The starting design is a 66-residue minibinder that rests its first two helices against an archaeal VOC family protein.

Target sequence: MPPGFTAVTPYLTVDDPDELLDFAKAAFDAEEVKDQRALGPDGKLMHTAFRVEGCIIETGRASSSWKALPAAIHLYVRDADAAYGRALKAGGASLHEVRDMEYGERSGAVRDSCGNHWYIATYTGLPAKNR

Starting binder sequence: GAEKLLADNIGVLARQSRQVRPETGLTLQEYVEKFMKFAEEHEDDGLTADETLDRFAEEVVREARQ

Computed backbone of the complex, before any changes:
């Protein structure tokens, strides 16, 4: 595998990869993988990659042959409340607020401006009262 | 044309660039710029998109070995 990539590496086809990159930076402290950045002849961002929680996500600009394909990403973070809050400030729309789930996580969900769903979770394990 | 090939195949170009980077040392931007020149030069050769992409990758590796 290329350095920094994982066996499953999401590729997000979106209308505006720069909007997605900016959202990920603001919401999740994403870091762009700059050697994966490519502009077209007109200066538009055609492709880039960014790292979230140690994993690489690629994104490419939709075309007539490859329409935008919204994805759902389940993202484990250290502090779901903080990440959800930042995602809303970055322009995301709430799908549901952060709360403690019966299945052992604290999670919320946000839709970004590119149409992707981000299920933002902190793993907590099963609550003691449900044992 | 070449711009449409780029737009339709940017994901393939990104994967190819990573595959050949140990030999070529090219960033994706540099790879794309070379691809645009190659695609323009072969525009009338009757190649499919896949043939153009494959020949380009071979040419870039060949050049790097010189």

All structures here are computed, and each statement about binding is a prediction drawn from the modelled interface, not a measurement.

Along the binder's helix 1, E3 lies against target P41, and D8 hydrogen-bonds to the target's S63–W66 loop. Binder I10 covers target strand residues M46 and H47, with binder A14 also meeting the latter. Binder R18 and R21 form salt bridges with target E58 and D35, respectively. In helix 2, binder L28 and Q29 run alongside the target's D35–L39 segment. Below, residues belong to the binder unless marked as the target's.

The first variant combines D8→W and Q29→K. D8 hydrogen-bonds to target S63 and S65 and has a backbone hydrogen bond with target W66, while Q29 rests on target A38 and L39 and bonds to the latter's backbone. The result is a large predicted loss. The binder cannot be placed reliably, so its new contacts are unknown. A bulky indole may be a poor substitute for a small carboxylate among serine hydroxyls, though the lysine could also contribute.

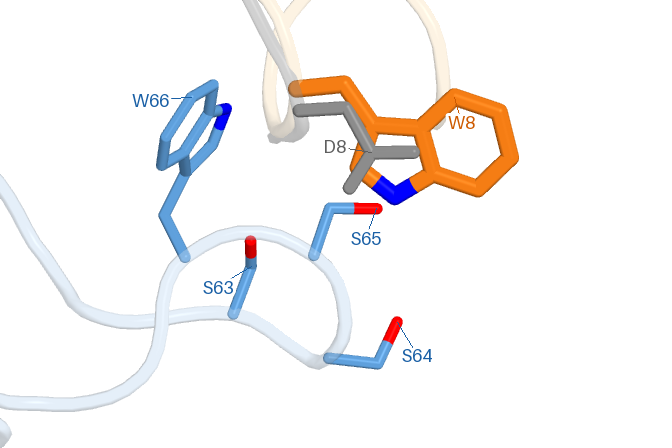
D8→W beside target S63, S64, S65 and W66, with the old side chain in gray, the new one in orange and target residues in blue. Here and below, any dashes link polar atoms that lie close in one sampled model; the discussion ignores those that don't recur across predictions.

D8→L and Q29→W alter the same contacts with the target's serine loop and its A38 and L39. This too gives a large predicted loss, with no dependable model of the complex. Leucine is near aspartate in size but its side chain cannot hydrogen-bond, which hints that polarity matters here, although the effect of W29 cannot be separated.

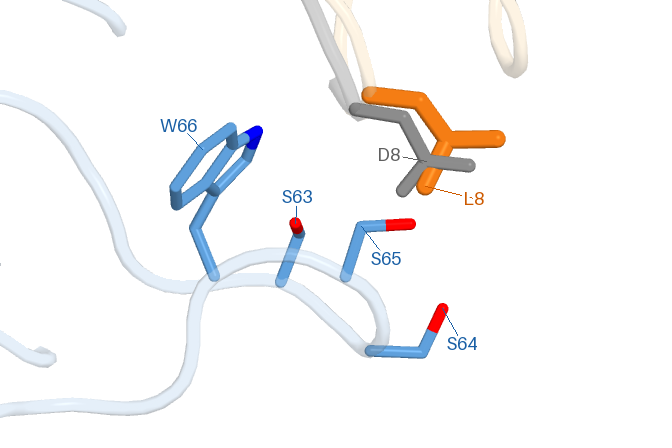
D8→L beside target S63, S64, S65 and W66.

A7→V and R18→K both lie in helix 1. A7 grazes target M46 and S63, whereas R18 lies across target P2, F5 and Q36, hydrogen-bonds to that glutamine and pairs with target E58. A predicted loss follows. V7 now meets target M46, and K18 keeps the packing and salt bridge, but the hydrogen bond to target Q36 disappears, as does that from D8 to target S63. Charge alone may not replace arginine's broader hydrogen bonding.

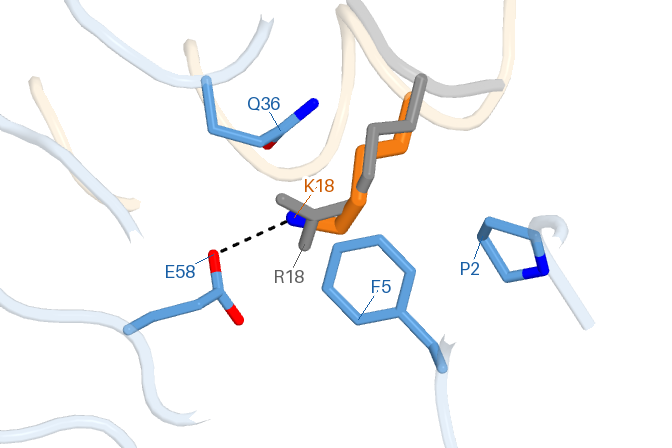
R18→K among target P2, F5, Q36 and E58.

E3→T changes the residue lying on target P41, and V32→Y enlarges a helix 2 side chain that only brushes target A38 and L39. The predicted loss is large. Y32 packs against both and hydrogen-bonds to the target L39 backbone, while T3 hardly reaches the proline. Weaker packing at position 3 or difficulty accommodating the tyrosine may outweigh the added contacts.

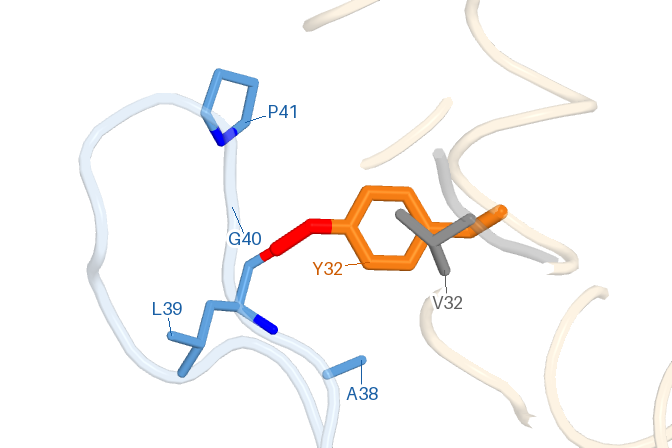
V32→Y beside target A38, L39, G40 and P41.

S17→Q lengthens a helix 1 residue with no persistent target contact, and T27→N changes a loop residue that skims target D35. Together they yield a predicted gain, and this variant becomes the working design. Q17 hydrogen-bonds to target Q36, and N27 settles against target D35. These amides plausibly suit the polar helical patch by reaching it without adding charge, though this pairing does not apportion the credit.

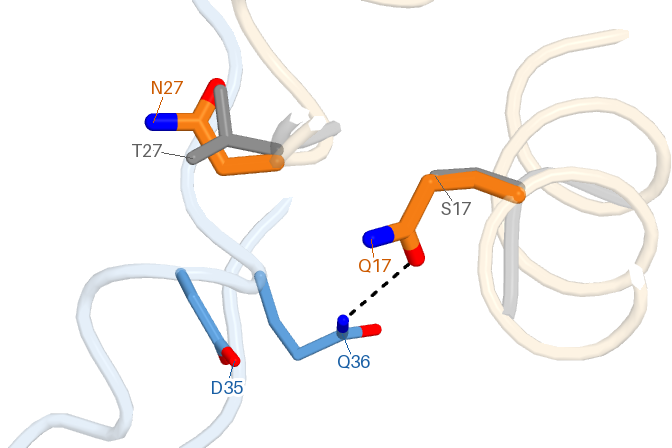
S17→Q and T27→N beside target D35 and Q36.

On that background, Q17→K replaces the new partner of target Q36. It comes with L28→S, at a leucine that nestles among target Q36, A38 and H47 and shares a backbone hydrogen bond with target D35. The pair brings a large predicted loss. K17 makes only glancing contact. S28 adds hydrogen bonds to the target backbone but leaves target A38 and H47, suggesting that polar bonds cannot compensate for leucine's hydrophobic bulk.

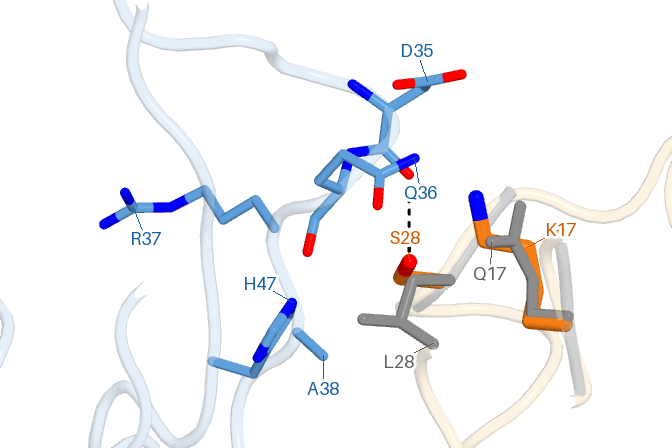
L28→S and Q17→K with target D35, Q36, R37, A38 and H47.

D8→I and Q17→L put aliphatic side chains where the working design hydrogen-bonds to the target's serine loop and its Q36. The outcome is a large predicted loss, and the binder's placement is too uncertain to assign contacts. Neither new side chain can form those bonds, which is a likely cause.

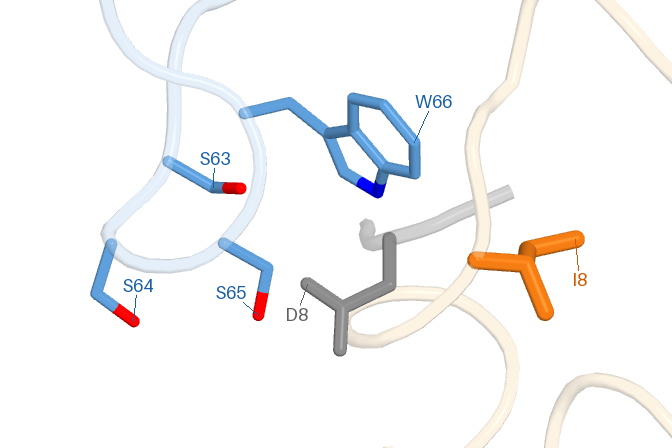
D8→I beside target S63, S64, S65 and W66.

D8→H, facing the same serines, is paired with V32→M, at the fringe of target A38 and L39. This variant shows a predicted loss. H8 keeps the bonds to target S65 and W66 and leans on the tryptophan, but has no bond to target S63. M32 meets target L39, L6 meets target P41, and Q17 gains a bond to target D35. Histidine may preserve only part of aspartate's role, although the methionine could share responsibility.

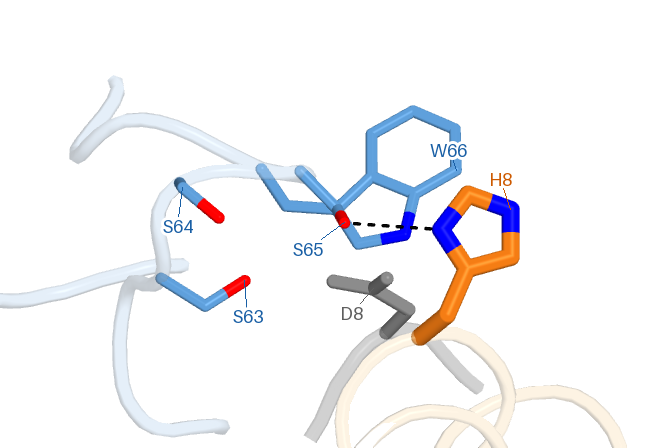
D8→H beside target S63, S64, S65 and W66.

L6→E and A7→I alter helix 1 residues in light contact, the first with target G40 and P41 and the second with target M46 and S63. A large predicted loss results. Both new side chains remain peripheral, and M36 takes over packing against target P41 from E3. A charge near this nonpolar patch may be unfavorable, but the contacts do not explain the size of the effect.

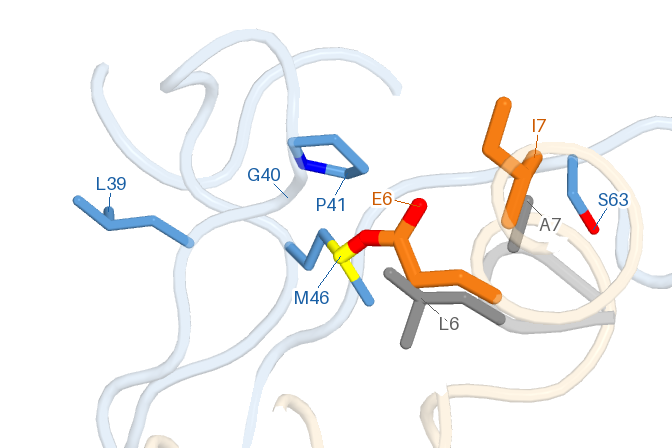
L6→E and A7→I near target L39, G40, P41, M46 and S63.

R18→N shortens the partner of target E58. Alongside it, Q29→D changes a residue that rests on target A38 and L39 and, in the working design, bonds to the backbones of target R37 and L39. The predicted loss is again large. N18 still bonds to target Q36 but reaches neither target F5 nor E58, which now pairs with binder R15. D29 keeps the backbone bonds without packing against target L39. The missing arginine, the added negative charge or both may be responsible.

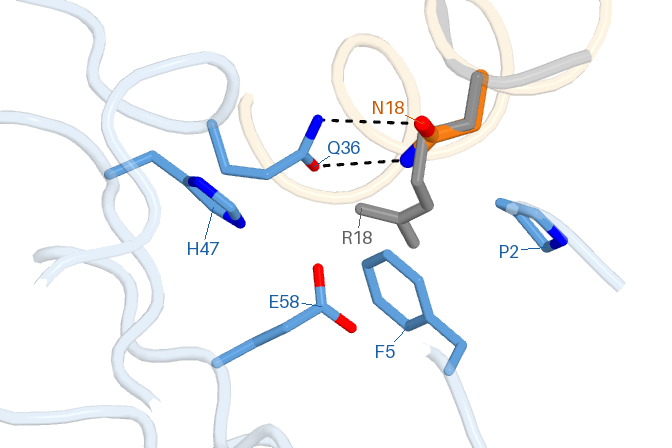
R18→N among target P2, F5, Q36, H47 and E58.

E3→A trims the side chain on target P41, while N27→T restores the original residue beside target D35. The variant registers a predicted loss. T27 still lies against the aspartate, but A3 scarcely meets the proline, and D8 loses its bond to target S63. As with threonine at position 3, reduced reach is a plausible cause.

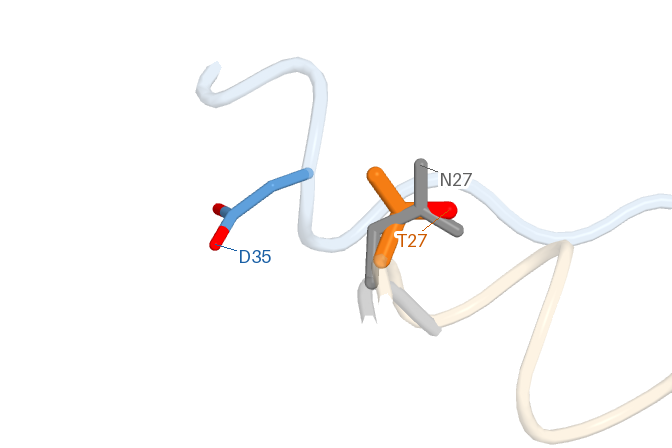
N27→T beside target D35.

The same reversion next to target D35, N27→T, is combined with V32→T, at the edge of target A38 and L39. Predicted binding is essentially unchanged, and the working design is retained. Both threonines make only faint contact, and Q17 adds a bond to target D35. Neither asparagine at 27 nor valine at 32 appears essential.

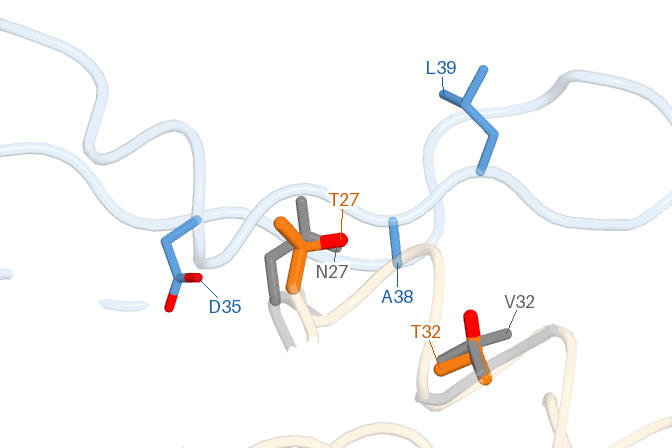
N27→T and V32→T with target D35, A38 and L39.

L6→F enlarges a residue grazing target G40 and P41, and L28→V shortens the one seated among target Q36, A38 and H47. They produce a large predicted loss. F6 packs against target G40, P41 and M46, but V28 no longer reaches target A38 or H47. Hydrophobicity at position 28 seems insufficient without leucine's length, though the phenylalanine may carry its own cost.

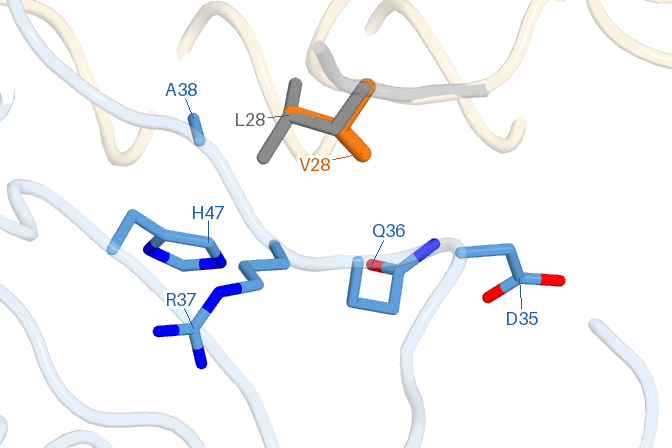
L28→V with target D35, Q36, R37, A38 and H47.

R18→T and L28→A shrink both the partner of target E58 and the leucine against target A38 and H47. A large predicted loss ensues. T18 still touches target P2 and F5 but forms neither the salt bridge nor the hydrogen bond. A28 keeps only the backbone bond to target D35 and contact with target Q36. New packing by V32 and M36 apparently cannot make up the difference.

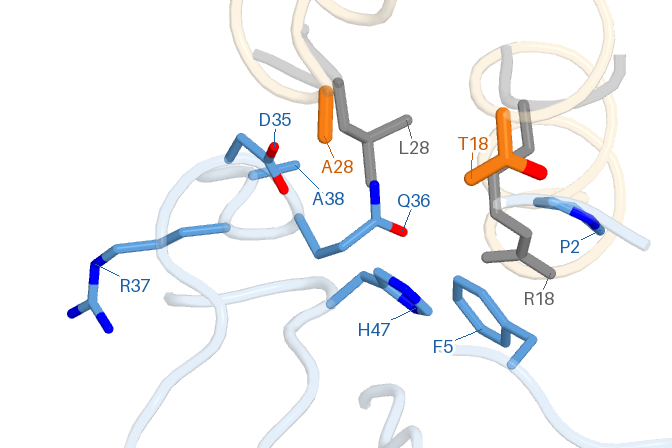
R18→T and L28→A with target P2, F5, D35, Q36, R37, A38 and H47.

R18→S and L28→S put serines at the same sites, both bordering target Q36. Here too the predicted loss is large. S18 retains only fleeting contacts, S28 trades packing against target A38 and H47 for bonds to the target backbone, and D8 lets go of target S63. R15 again pairs with target E58, suggesting that a substitute salt bridge cannot replace what the longer side chains supply.

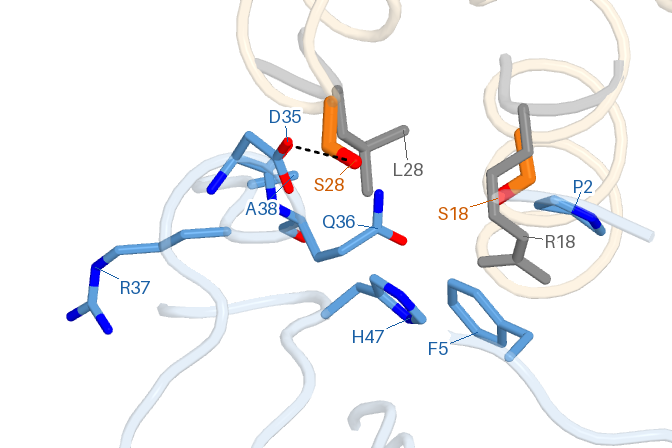
R18→S and L28→S with target P2, F5, D35, Q36, R37, A38 and H47.

N27→T, beside target D35, is now joined by D44→N, in a loop position with no sustained target contact. The prediction stays about level, and neither substitution is kept. N44 remains uninvolved, T27 only skims target D35, and Q17 gains a bond to that aspartate. This tolerance of threonine suggests that Q17 mattered more to the earlier predicted gain.

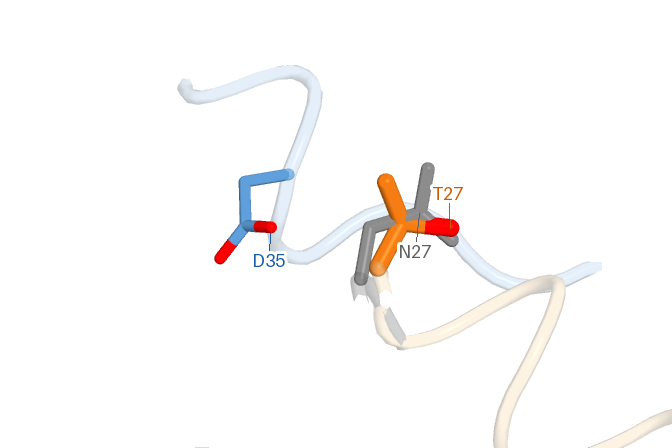
N27→T next to target D35.

G11→H adds a helix 1 side chain where glycine just reaches target Y11. Q29→N shortens the residue that rests on target A38 and L39 and bonds to the backbones of target R37 and L39. The result is a predicted gain, and both substitutions enter the working design. H11 packs against target Y11 and W66, while N29 keeps the backbone bonds and gives up only the packing against target L39. Q17 also bonds to target D35, and V32 closes on target A38. An imidazole against aromatic rings is an attractive explanation, but neither substitution is tested alone.

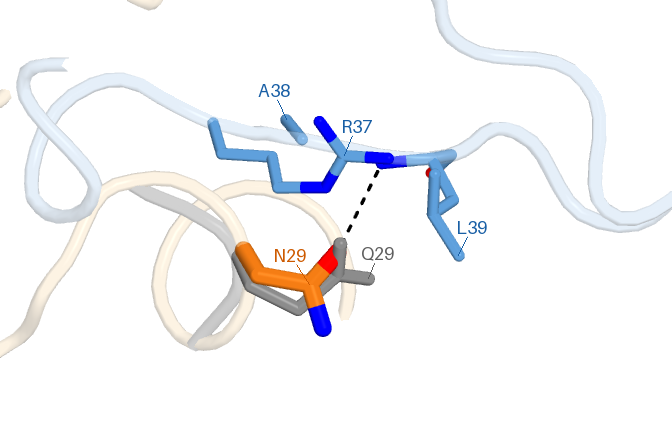
Q29→N beside target R37, A38 and L39.

The best design overall carries G11→H, S17→Q, T27→N and Q29→N. It shows a predicted gain over the start, and its interface is modelled with confidence.

Final binder sequence: GAEKLLADNIHVLARQQRQVRPETGLNLNEYVEKFMKFAEEHEDDGLTADETLDRFAEEVVREARQ

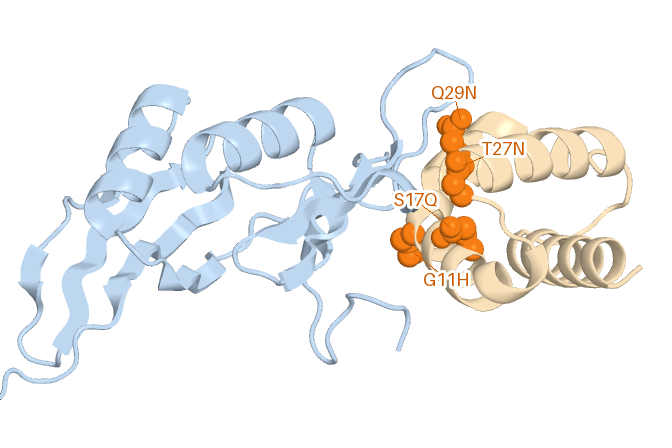
The whole final complex, with the target in pale blue, the binder in pale orange and side chains that differ from the start as orange spheres.

For this target, the predictions favor a binder built around D8, R18 and L28, bearing in mind that every substitution is assessed with a partner. Position 8 calls for a small hydrogen-bond acceptor facing target S63 and S65. Position 18 suits arginine, which spans target P2, F5 and Q36 while pairing with target E58. Position 28 calls for a hydrophobic side chain long enough to reach target A38 and H47. I10 and A14 on the target strand and R21 at target D35 persist in the interface but are never varied.

Around this core, the favored design has histidine at 11 against target Y11 and W66, glutamine at 17 bonding to target D35 and Q36, a neutral amide at 29 along the target backbone, and enough length at 3 to meet target P41. Position 27 accepts asparagine or threonine. The predictions argue against hydrophobic residues at 8, shorter side chains at 18 or 28, and relying on extra bulk at 6, 7 or 32 to offset contacts lost elsewhere.